# Editing an antibody against a Bacillota transposase

The surface our antibody covered was a mostly helical patch on a transposase from Bacillota, or possibly one domain of it. A short loop ran through the middle, with exposed leucines, tyrosines and charged side chains around it. The binding effects you will hear about are predictions from scoring modelled interfaces, so neither structures nor outcomes were measured.

The target: MAKYSPEFKLHVVNEYLQGTLGYRLLAKKYQMSSPSPIKDWVRQYDQNGKSGLEPKENQGYTGEFKLNVLNSMKAPGASYSQTAIHFGISETGTIANWNAILLKEGGRGII

The starting antibody Fv: VH: EVQLQQSGPELVKPGASVKISCKASGYSFTLFSINWMKQSPEKSLEWIGEINPRTGSTTDNQKFKAKATLTVDKSSSTAYMQLKSLTSEDSAVYYCARPPFEYWGQGTSVTVSS VL: DIVLTQSPASLAVSLGQRATISCRASESLLDLRVSELQWYQQKPGQPPKVLIYAADDLHSGVPARFSGSGSGTDFSLNIHPVEEDDIAMYFCQQSLKKPLTFGGGTKLEIK

Co-folded model of the target and the binder:
Amino acid sequence: MAKYSPEFKLHVVNEYLQGTLGYRLLAKKYQMSSPSPIKDWVRQYDQNGKSGLEPKENQGYTGEFKLNVLNSMKAPGASYSQTAIHFGISETGTIANWNAILLKEGGRGII
Amino acid sequence: EVQLQQSGPELVKPGASVKISCKASGYSFTLFSINWMKQSPEKSLEWIGEINPRTGSTTDNQKFKAKATLTVDKSSSTAYMQLKSLTSEDSAVYYCARPPFEYWGQGTSVTVSS
Amino acid sequence: DIVLTQSPASLAVSLGQRATISCRASESLLDLRVSELQWYQQKPGQPPKVLIYAADDLHSGVPARFSGSGSGTDFSLNIHPVEEDDIAMYFCQQSLKKPLTFGGGTKLEIK
């Protein structure tokens, strides 16, 4: 289970890249016990952009693929388990997470 | 080591335009925003705006929106600020800086003489 | 825009004594556990040099005779003991909201 949401990670990363606070002060601001996660998130974002901050099970999926999966969930009787099997996704929690982001942030959060 | 190297001084006439460069080295150029500041003689610093080098998107101080245009060239790791329709009030030293604002360019003096 | 009011505009202090510079913000700069207020030193012909982040966090390599205090709207930069090398302009700057804004500056002189 990820300790921090991708949304929170992106918020902190953007604050670091555009703001005045270094890693230690950002960790203090958000009551993190160490600045090390923020350093890792910045490196991941530098390498892979926004997608580098997603849970490991989400990496390697395109935004288009995610939206196709979620669109299939609109069918009557669709389930996360059957959908995961159909699309070859190993964990149903992955699809549930995508759906929660879609409901909260729309398609922009999925990409 | 992080460095921001700005272009040299400009002496220009009213109504002209200038383009100031800020060449970055020692870090991943597209990662951090580039900020621009104006410092007139005997005045405090004023923030002009920032540009995200990855996307080219800007956040501008409304005061300078009609005066300054911010751009980047990723291939040369260089940020640019163009100042247009220059008047004597634009005479200042202009700085580029990168978060966490430990890293500043050396400044570019612009003098608009009538 | 957040207005920062510095006082005094000019300050003359004997070598070895204490200099205190005030910065007052038009609204609270507190964001969670940090106040988004920086202090800079600027000598003629040079860019600003950061001294303090987040009201009281001394930047690496800055002498311990510099210190900051305050929270919310009222902040102070303290220099003790004042040395000849401290002749400069000093600015506060807020990073809570864009546009970023600076105080009007305080000129420190040795008398």

Numbering runs sequentially along each chain. Antibody residues carry HC or LC, for heavy or light chain, and unprefixed residues belong to the target. A script made each candidate by editing the incumbent, the best design up to then.

## HC F32I and LC A54V

HC F32, in CDR-H1, rested against Y16 and L17, while LC A54, in CDR-L2, touched L25. The candidate was expected to be a weaker binder. The valine added L21, but the isoleucine lost L17, and HC P99 slipped off L17 and Q18. The missing ring may have mattered, though either edit could have been responsible.

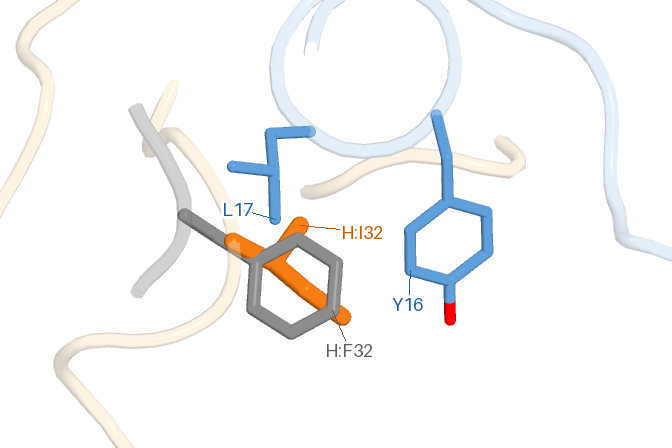
HC F32I beside Y16 and L17, with the old side chain gray, the new one orange and target residues blue. Dashes in these pictures mark polar contacts in a single prediction; the text follows the consensus of the predictions, so the two can differ.

## LC V34I

LC V34, in CDR-L1, lay against K28 and K29. Lengthening it was predicted to be neutral. Isoleucine reached L21 while LC E36 lost that contact, so perhaps the packing simply changed hands.

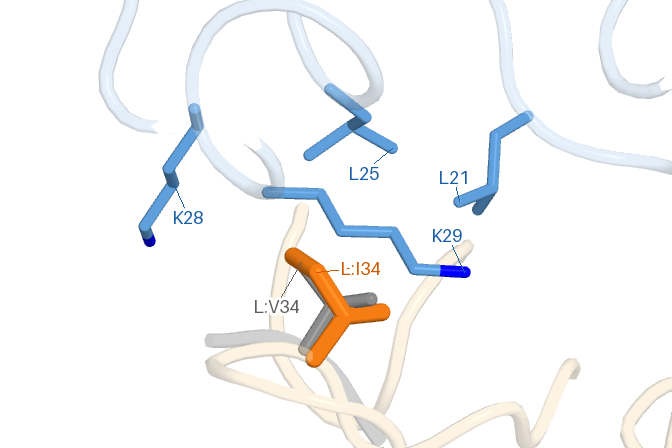
LC V34I with L21, L25, K28 and K29.

## HC S28R

HC S28, in CDR-H1, hydrogen-bonded to D46. With arginine there, predicted binding was about the same. A salt bridge to D46 formed, but HC L31 lost Y45, and exposed charge pairs often gain little over staying hydrated.

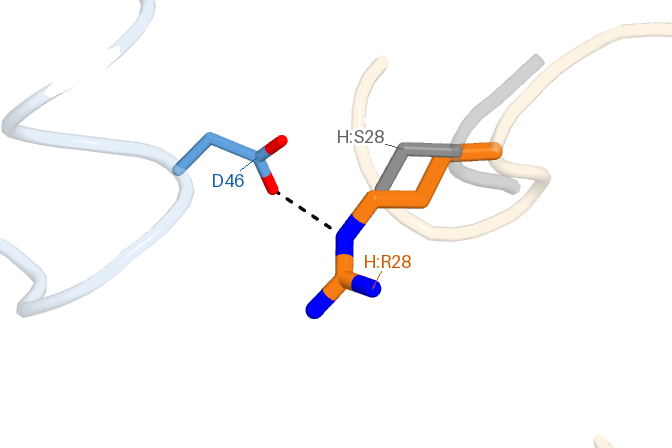
HC S28R beside D46.

## HC F32Q and LC Y53G

Here the HC F32 ring, against Y16 and L17, went together with framework residue LC Y53, against T20 and L25. The pair was predicted to be deleterious. Glutamine hydrogen-bonded to Y16 but lost L17, and glycine only grazed L25. Removing two aromatic rings probably cost too much packing.

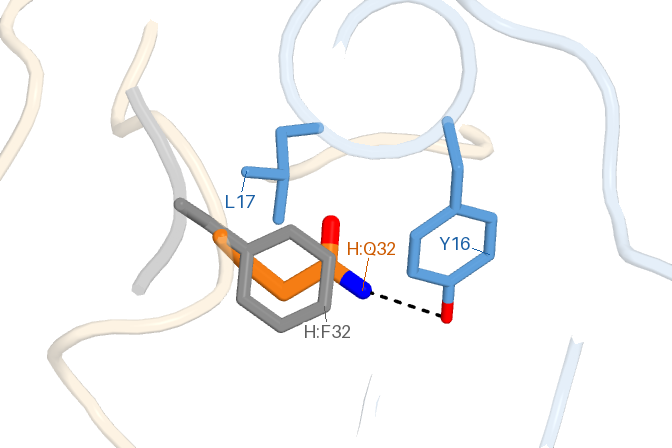
HC F32Q with Y16 and L17.

## HC S33A and HC E50A

HC S33 touched Q18 and shared a backbone hydrogen bond with L17; HC E50, in CDR-H2, merely brushed Q18. The prediction came out neutral. HC A50 made no lasting contact, while HC A33 kept the serine's interactions, as you might expect when the bond runs between backbones.

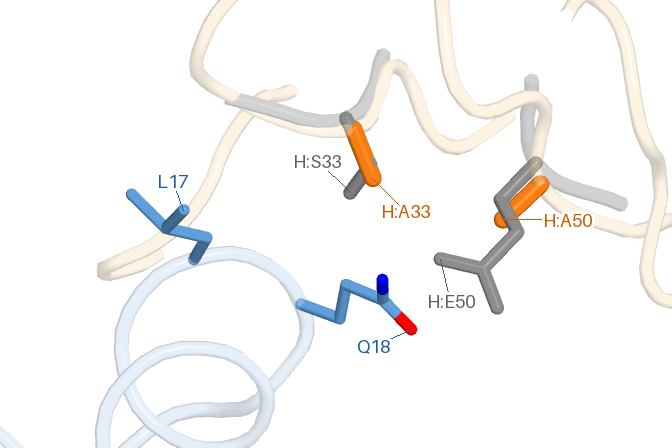
HC S33A and HC E50A near L17 and Q18.

## HC S28Y and LC D57V

HC S28 bonded to D46, and LC D57, in CDR-L2, touched L25 and formed a salt bridge with R24. This candidate was expected to be a much weaker binder. It could not be placed reliably on the target, so its contacts explain nothing. Losing the partner for R24 is one possible cause, and tyrosine's bulk is another.

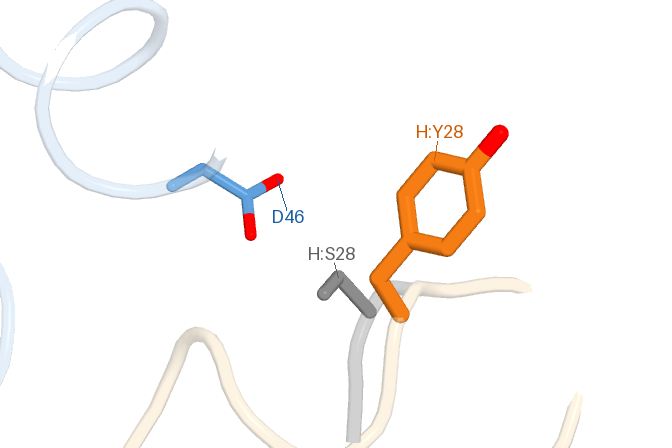
HC S28Y near D46, with the candidate laid onto the incumbent's pose.

## LC D31K and LC Y53F

LC D31, in CDR-L1, paired with K29 but sat near the like-charged E15; LC Y53 covered T20 and L25. Together the edits were predicted to be deleterious. Phenylalanine kept those contacts, whereas lysine gave up the salt bridge and LC R33 lost its hydrogen bond to Q31. Putting a positive charge beside K29 looked the likelier problem.

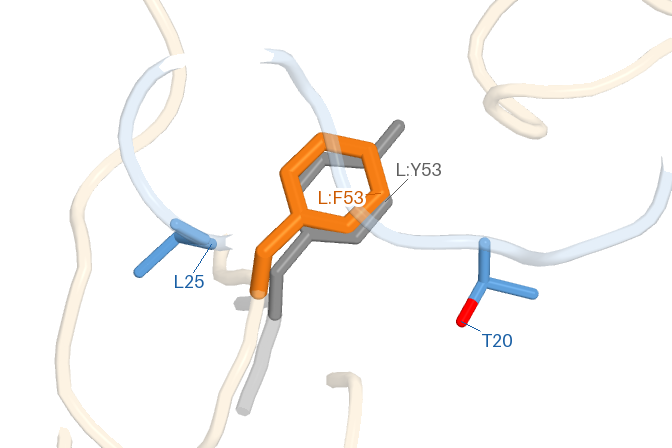
LC Y53F with T20 and L25.

## HC E102N

HC E102, in CDR-H3, had no persistent contact with the target. Its amide replacement was predicted to be beneficial, and the candidate became the incumbent. Asparagine made no lasting contact either. Elsewhere, LC Q38 settled against T20 and LC V34 left K28, but these shifts do not clearly explain the gain.

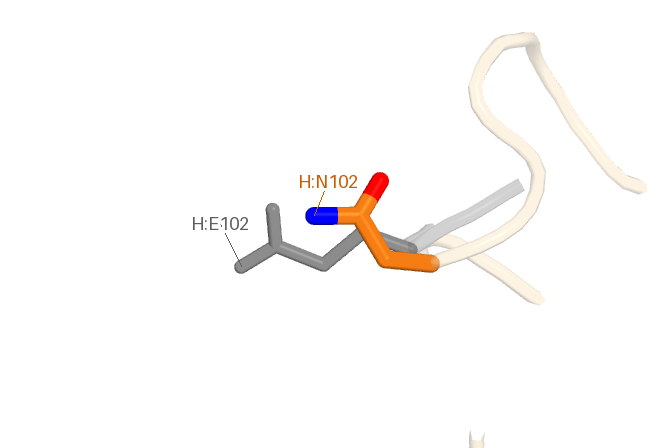
HC E102N, with no target residue near enough to draw.

## HC P100V and LC R33W

HC P100, in CDR-H3, touched T20. LC R33, in CDR-L1, lay along K29 and Q31, hydrogen-bonding to Q31 and the K29 backbone. We got a weaker predicted binder. Valine added Y16 and L21, but tryptophan only leaned on Q31, and the lost hydrogen bonds may have outweighed the extra packing.

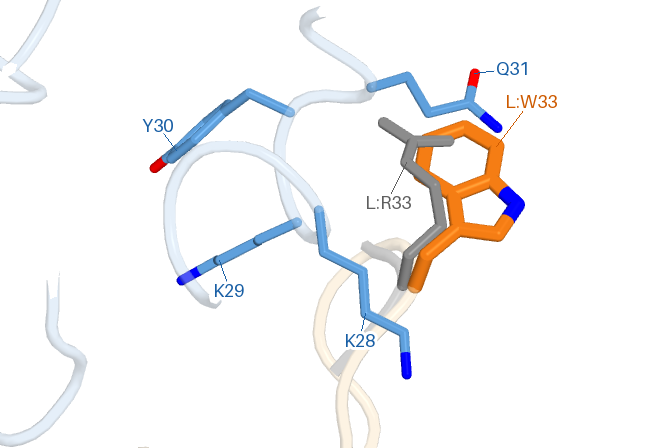
LC R33W beside K28, K29, Y30 and Q31.

## LC L32F and LC R33G

LC L32 sat against K29 and Y30, next to LC R33 and its bonds to K29 and Q31. The predicted effect was strongly deleterious. Phenylalanine kept the leucine's partners, while glycine lost the target altogether. That again suggested a role for the arginine, although it was never edited alone.

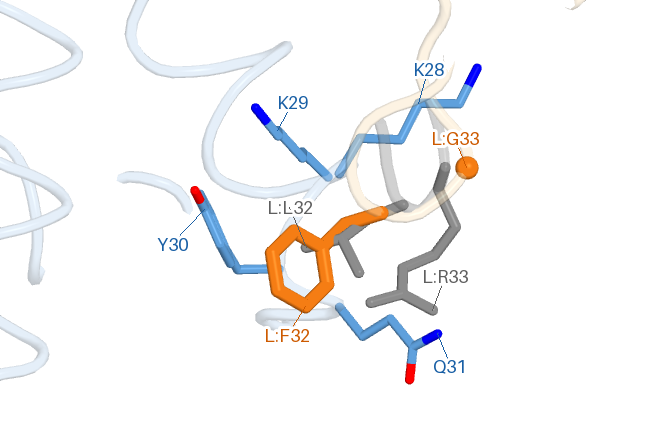
LC L32F and LC R33G with K28, K29, Y30 and Q31.

## LC V34I and LC E36Y

LC V34 now touched L21 and K29. Its CDR-L1 neighbour LC E36 touched L21 and paired with K29, but lay close to the negative E15. Expected to be a stronger binder, this candidate took over as incumbent, carrying both edits forward.

Isoleucine added K28, and tyrosine kept L21 while hydrogen-bonding to both E15 and K29. A hydroxyl can donate and accept hydrogen bonds, so it plausibly served both charges without repelling either. The earlier neutral prediction for LC V34I points toward the tyrosine, though that was in a different background.

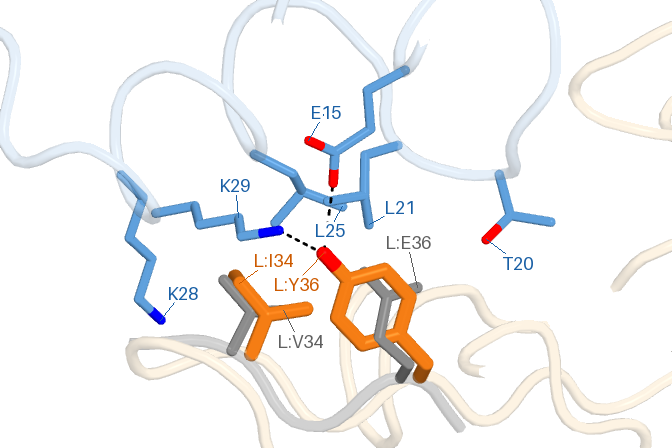
LC E36Y and LC V34I among E15, T20, L21, L25, K28 and K29.

## HC R54I

In this incumbent, HC R54 of CDR-H2 formed a salt bridge with D46. Isoleucine was predicted to be deleterious. It made no lasting contact, and the backbone bond between HC S33 and L17 also disappeared. The arginine may have helped seat this side of the antibody.

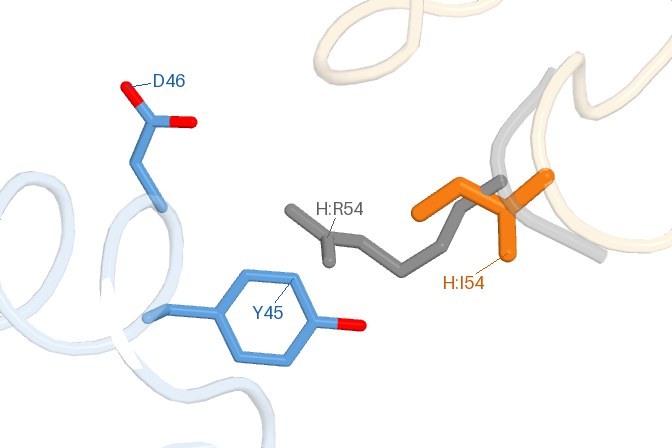
HC R54I near Y45 and D46.

## HC P99E and LC D57E

HC P99, in CDR-H3, nestled against L17 and Q18, while LC D57 engaged R24 and L25. A much weaker binder was expected from this pair. LC E57 kept those partners and added a salt bridge to K28, but HC E99 only skimmed L17 through T20, and LC Y53 lost T20. Replacing a snug, rigid proline with a charge was the more plausible culprit.

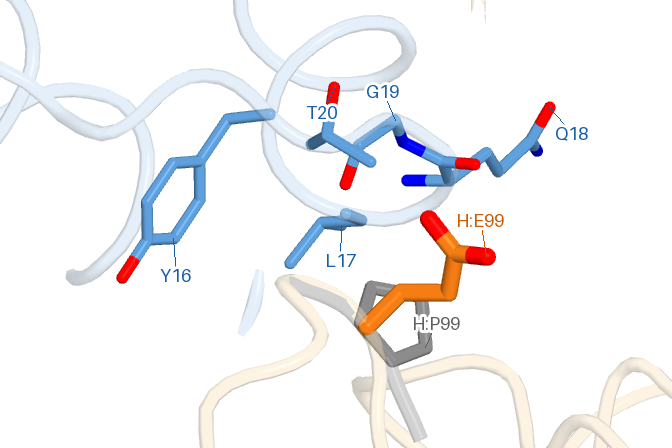
HC P99E along Y16, L17, Q18, G19 and T20.

## HC L31F and LC L32F

HC L31, in CDR-H1, touched L17 and D46, and LC L32 touched K29 and Y30. Making both aromatic was predicted to be strongly deleterious. HC F31 added V42 and Y45, while LC F32 lost Y30. Those contacts hardly explain so large a drop; notice that touching more of the target guaranteed nothing.

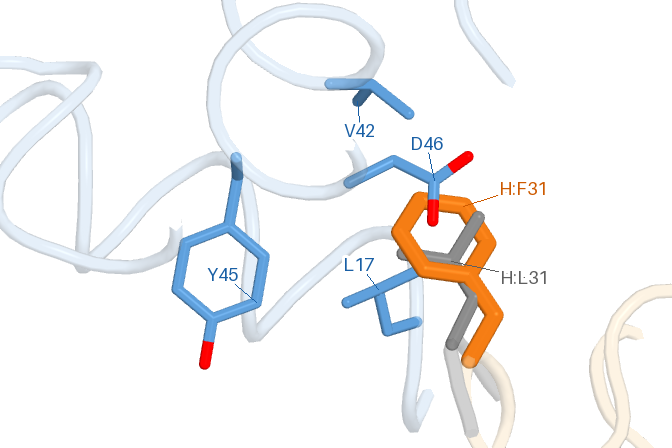
HC L31F with L17, V42, Y45 and D46.

## HC E50K and HC P100Q

HC E50 just brushed Q18, and HC P100 touched only T20. The combination was predicted to be beneficial, and both edits entered the new incumbent.

Lysine hydrogen-bonded to Q18. Glutamine stretched across Y16, T20, L21 and G22 and bonded to the Y16 backbone, suggesting that a longer polar side chain suited this loop. Meanwhile LC L32 lost Y30, and LC Q38 lost its hydrogen bond to T20. Neither edit was tested alone.

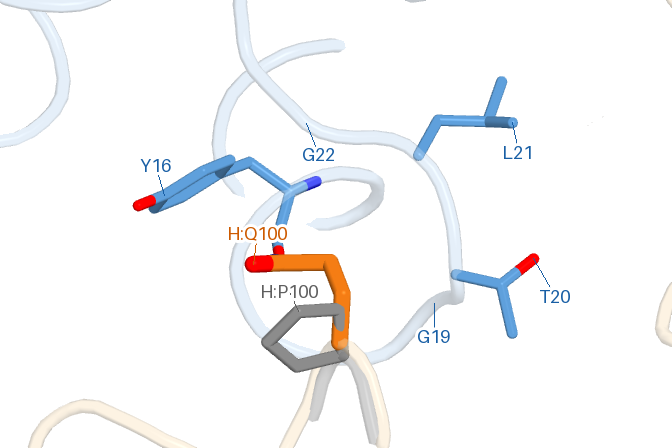
HC P100Q with Y16, G19, T20, L21 and G22.

## HC F32M and LC L32E

HC F32 still spanned Y16 and L17, and LC L32 rested on K29. This candidate was expected to be a weaker binder. Glutamate made a salt bridge with K29, but methionine lost L17, and HC Q100 slid off Y16 and L21. Like isoleucine and glutamine before it, methionine seemed a poor substitute for the ring, although each came with a second edit.

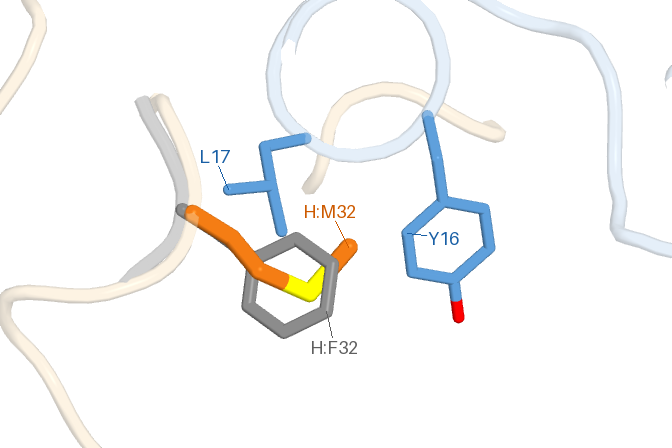
HC F32M beside Y16 and L17.

## HC F32Y

This edit added a hydroxyl to the ring against Y16 and L17. It was predicted to be neutral, and the incumbent stayed. Tyrosine kept both contacts, consistent with the ring being what mattered.

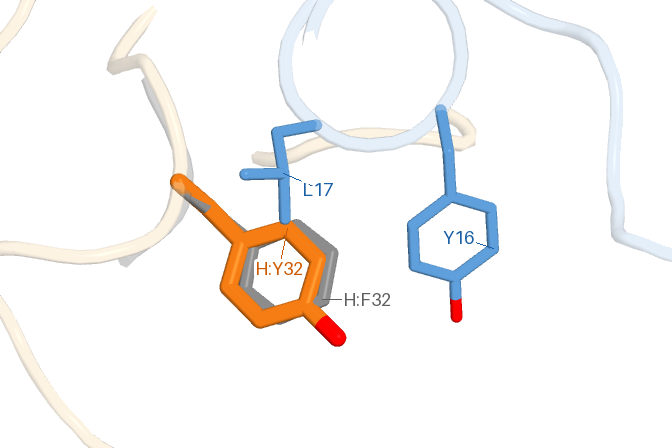
HC F32Y beside Y16 and L17.

## HC K50D and LC L32W

HC K50 hydrogen-bonded to Q18, and LC L32 touched K29. Expected binding hardly changed, so neither edit was kept. Aspartate lost Q18, which HC S33 now touched, and tryptophan stayed against K29. Unless the effects cancelled, the lysine's bond was dispensable, hinting that HC P100Q had supplied the earlier gain.

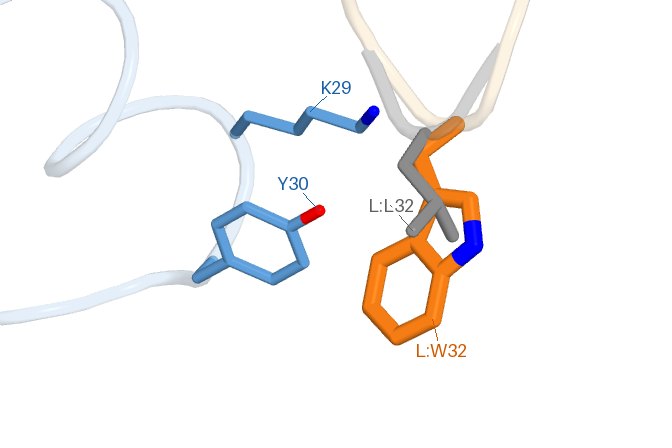
LC L32W with K29 and Y30.

## The final design

The best design carried HC E50K, HC P100Q, HC E102N, LC V34I and LC E36Y. It was expected to be a much stronger binder than the start, and its interface was modelled with confidence.

Its sequence: VH: EVQLQQSGPELVKPGASVKISCKASGYSFTLFSINWMKQSPEKSLEWIGKINPRTGSTTDNQKFKAKATLTVDKSSSTAYMQLKSLTSEDSAVYYCARPQFNYWGQGTSVTVSS VL: DIVLTQSPASLAVSLGQRATISCRASESLLDLRISYLQWYQQKPGQPPKVLIYAADDLHSGVPARFSGSGSGTDFSLNIHPVEEDDIAMYFCQQSLKKPLTFGGGTKLEIK

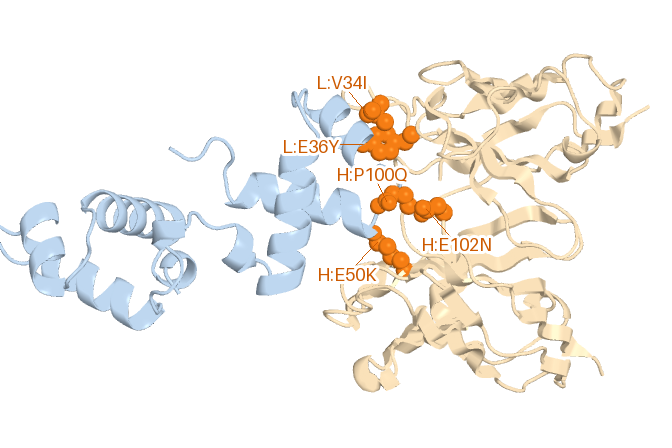
The final complex, with the target pale blue, the antibody pale orange and side chains differing from the start as orange spheres.

## What this target wanted

Around Y16, L17 and the T20 loop, the predictions favored an aromatic ring at HC 32, proline at HC 99 and a longer polar side chain, glutamine, at HC 100. Just off the interface, they preferred asparagine to glutamate at HC 102.

Around K29, they favored tyrosine at LC 36 bridging to E15, aspartate at LC 31, and arginine at LC 33 bonding to the target backbone. At the edges, they supported keeping HC R54 for D46 and, less certainly, LC D57 for R24. HC 50 and the HC 33 side chain appeared tolerant.

The things to avoid, mostly inferred from paired edits, were losing the ring on L17, placing a charge at HC 99, putting lysine at LC 31, removing LC R33, and enlarging HC L31 and LC L32 to phenylalanine together. An extra salt bridge or wider contact did not by itself ensure stronger predicted binding.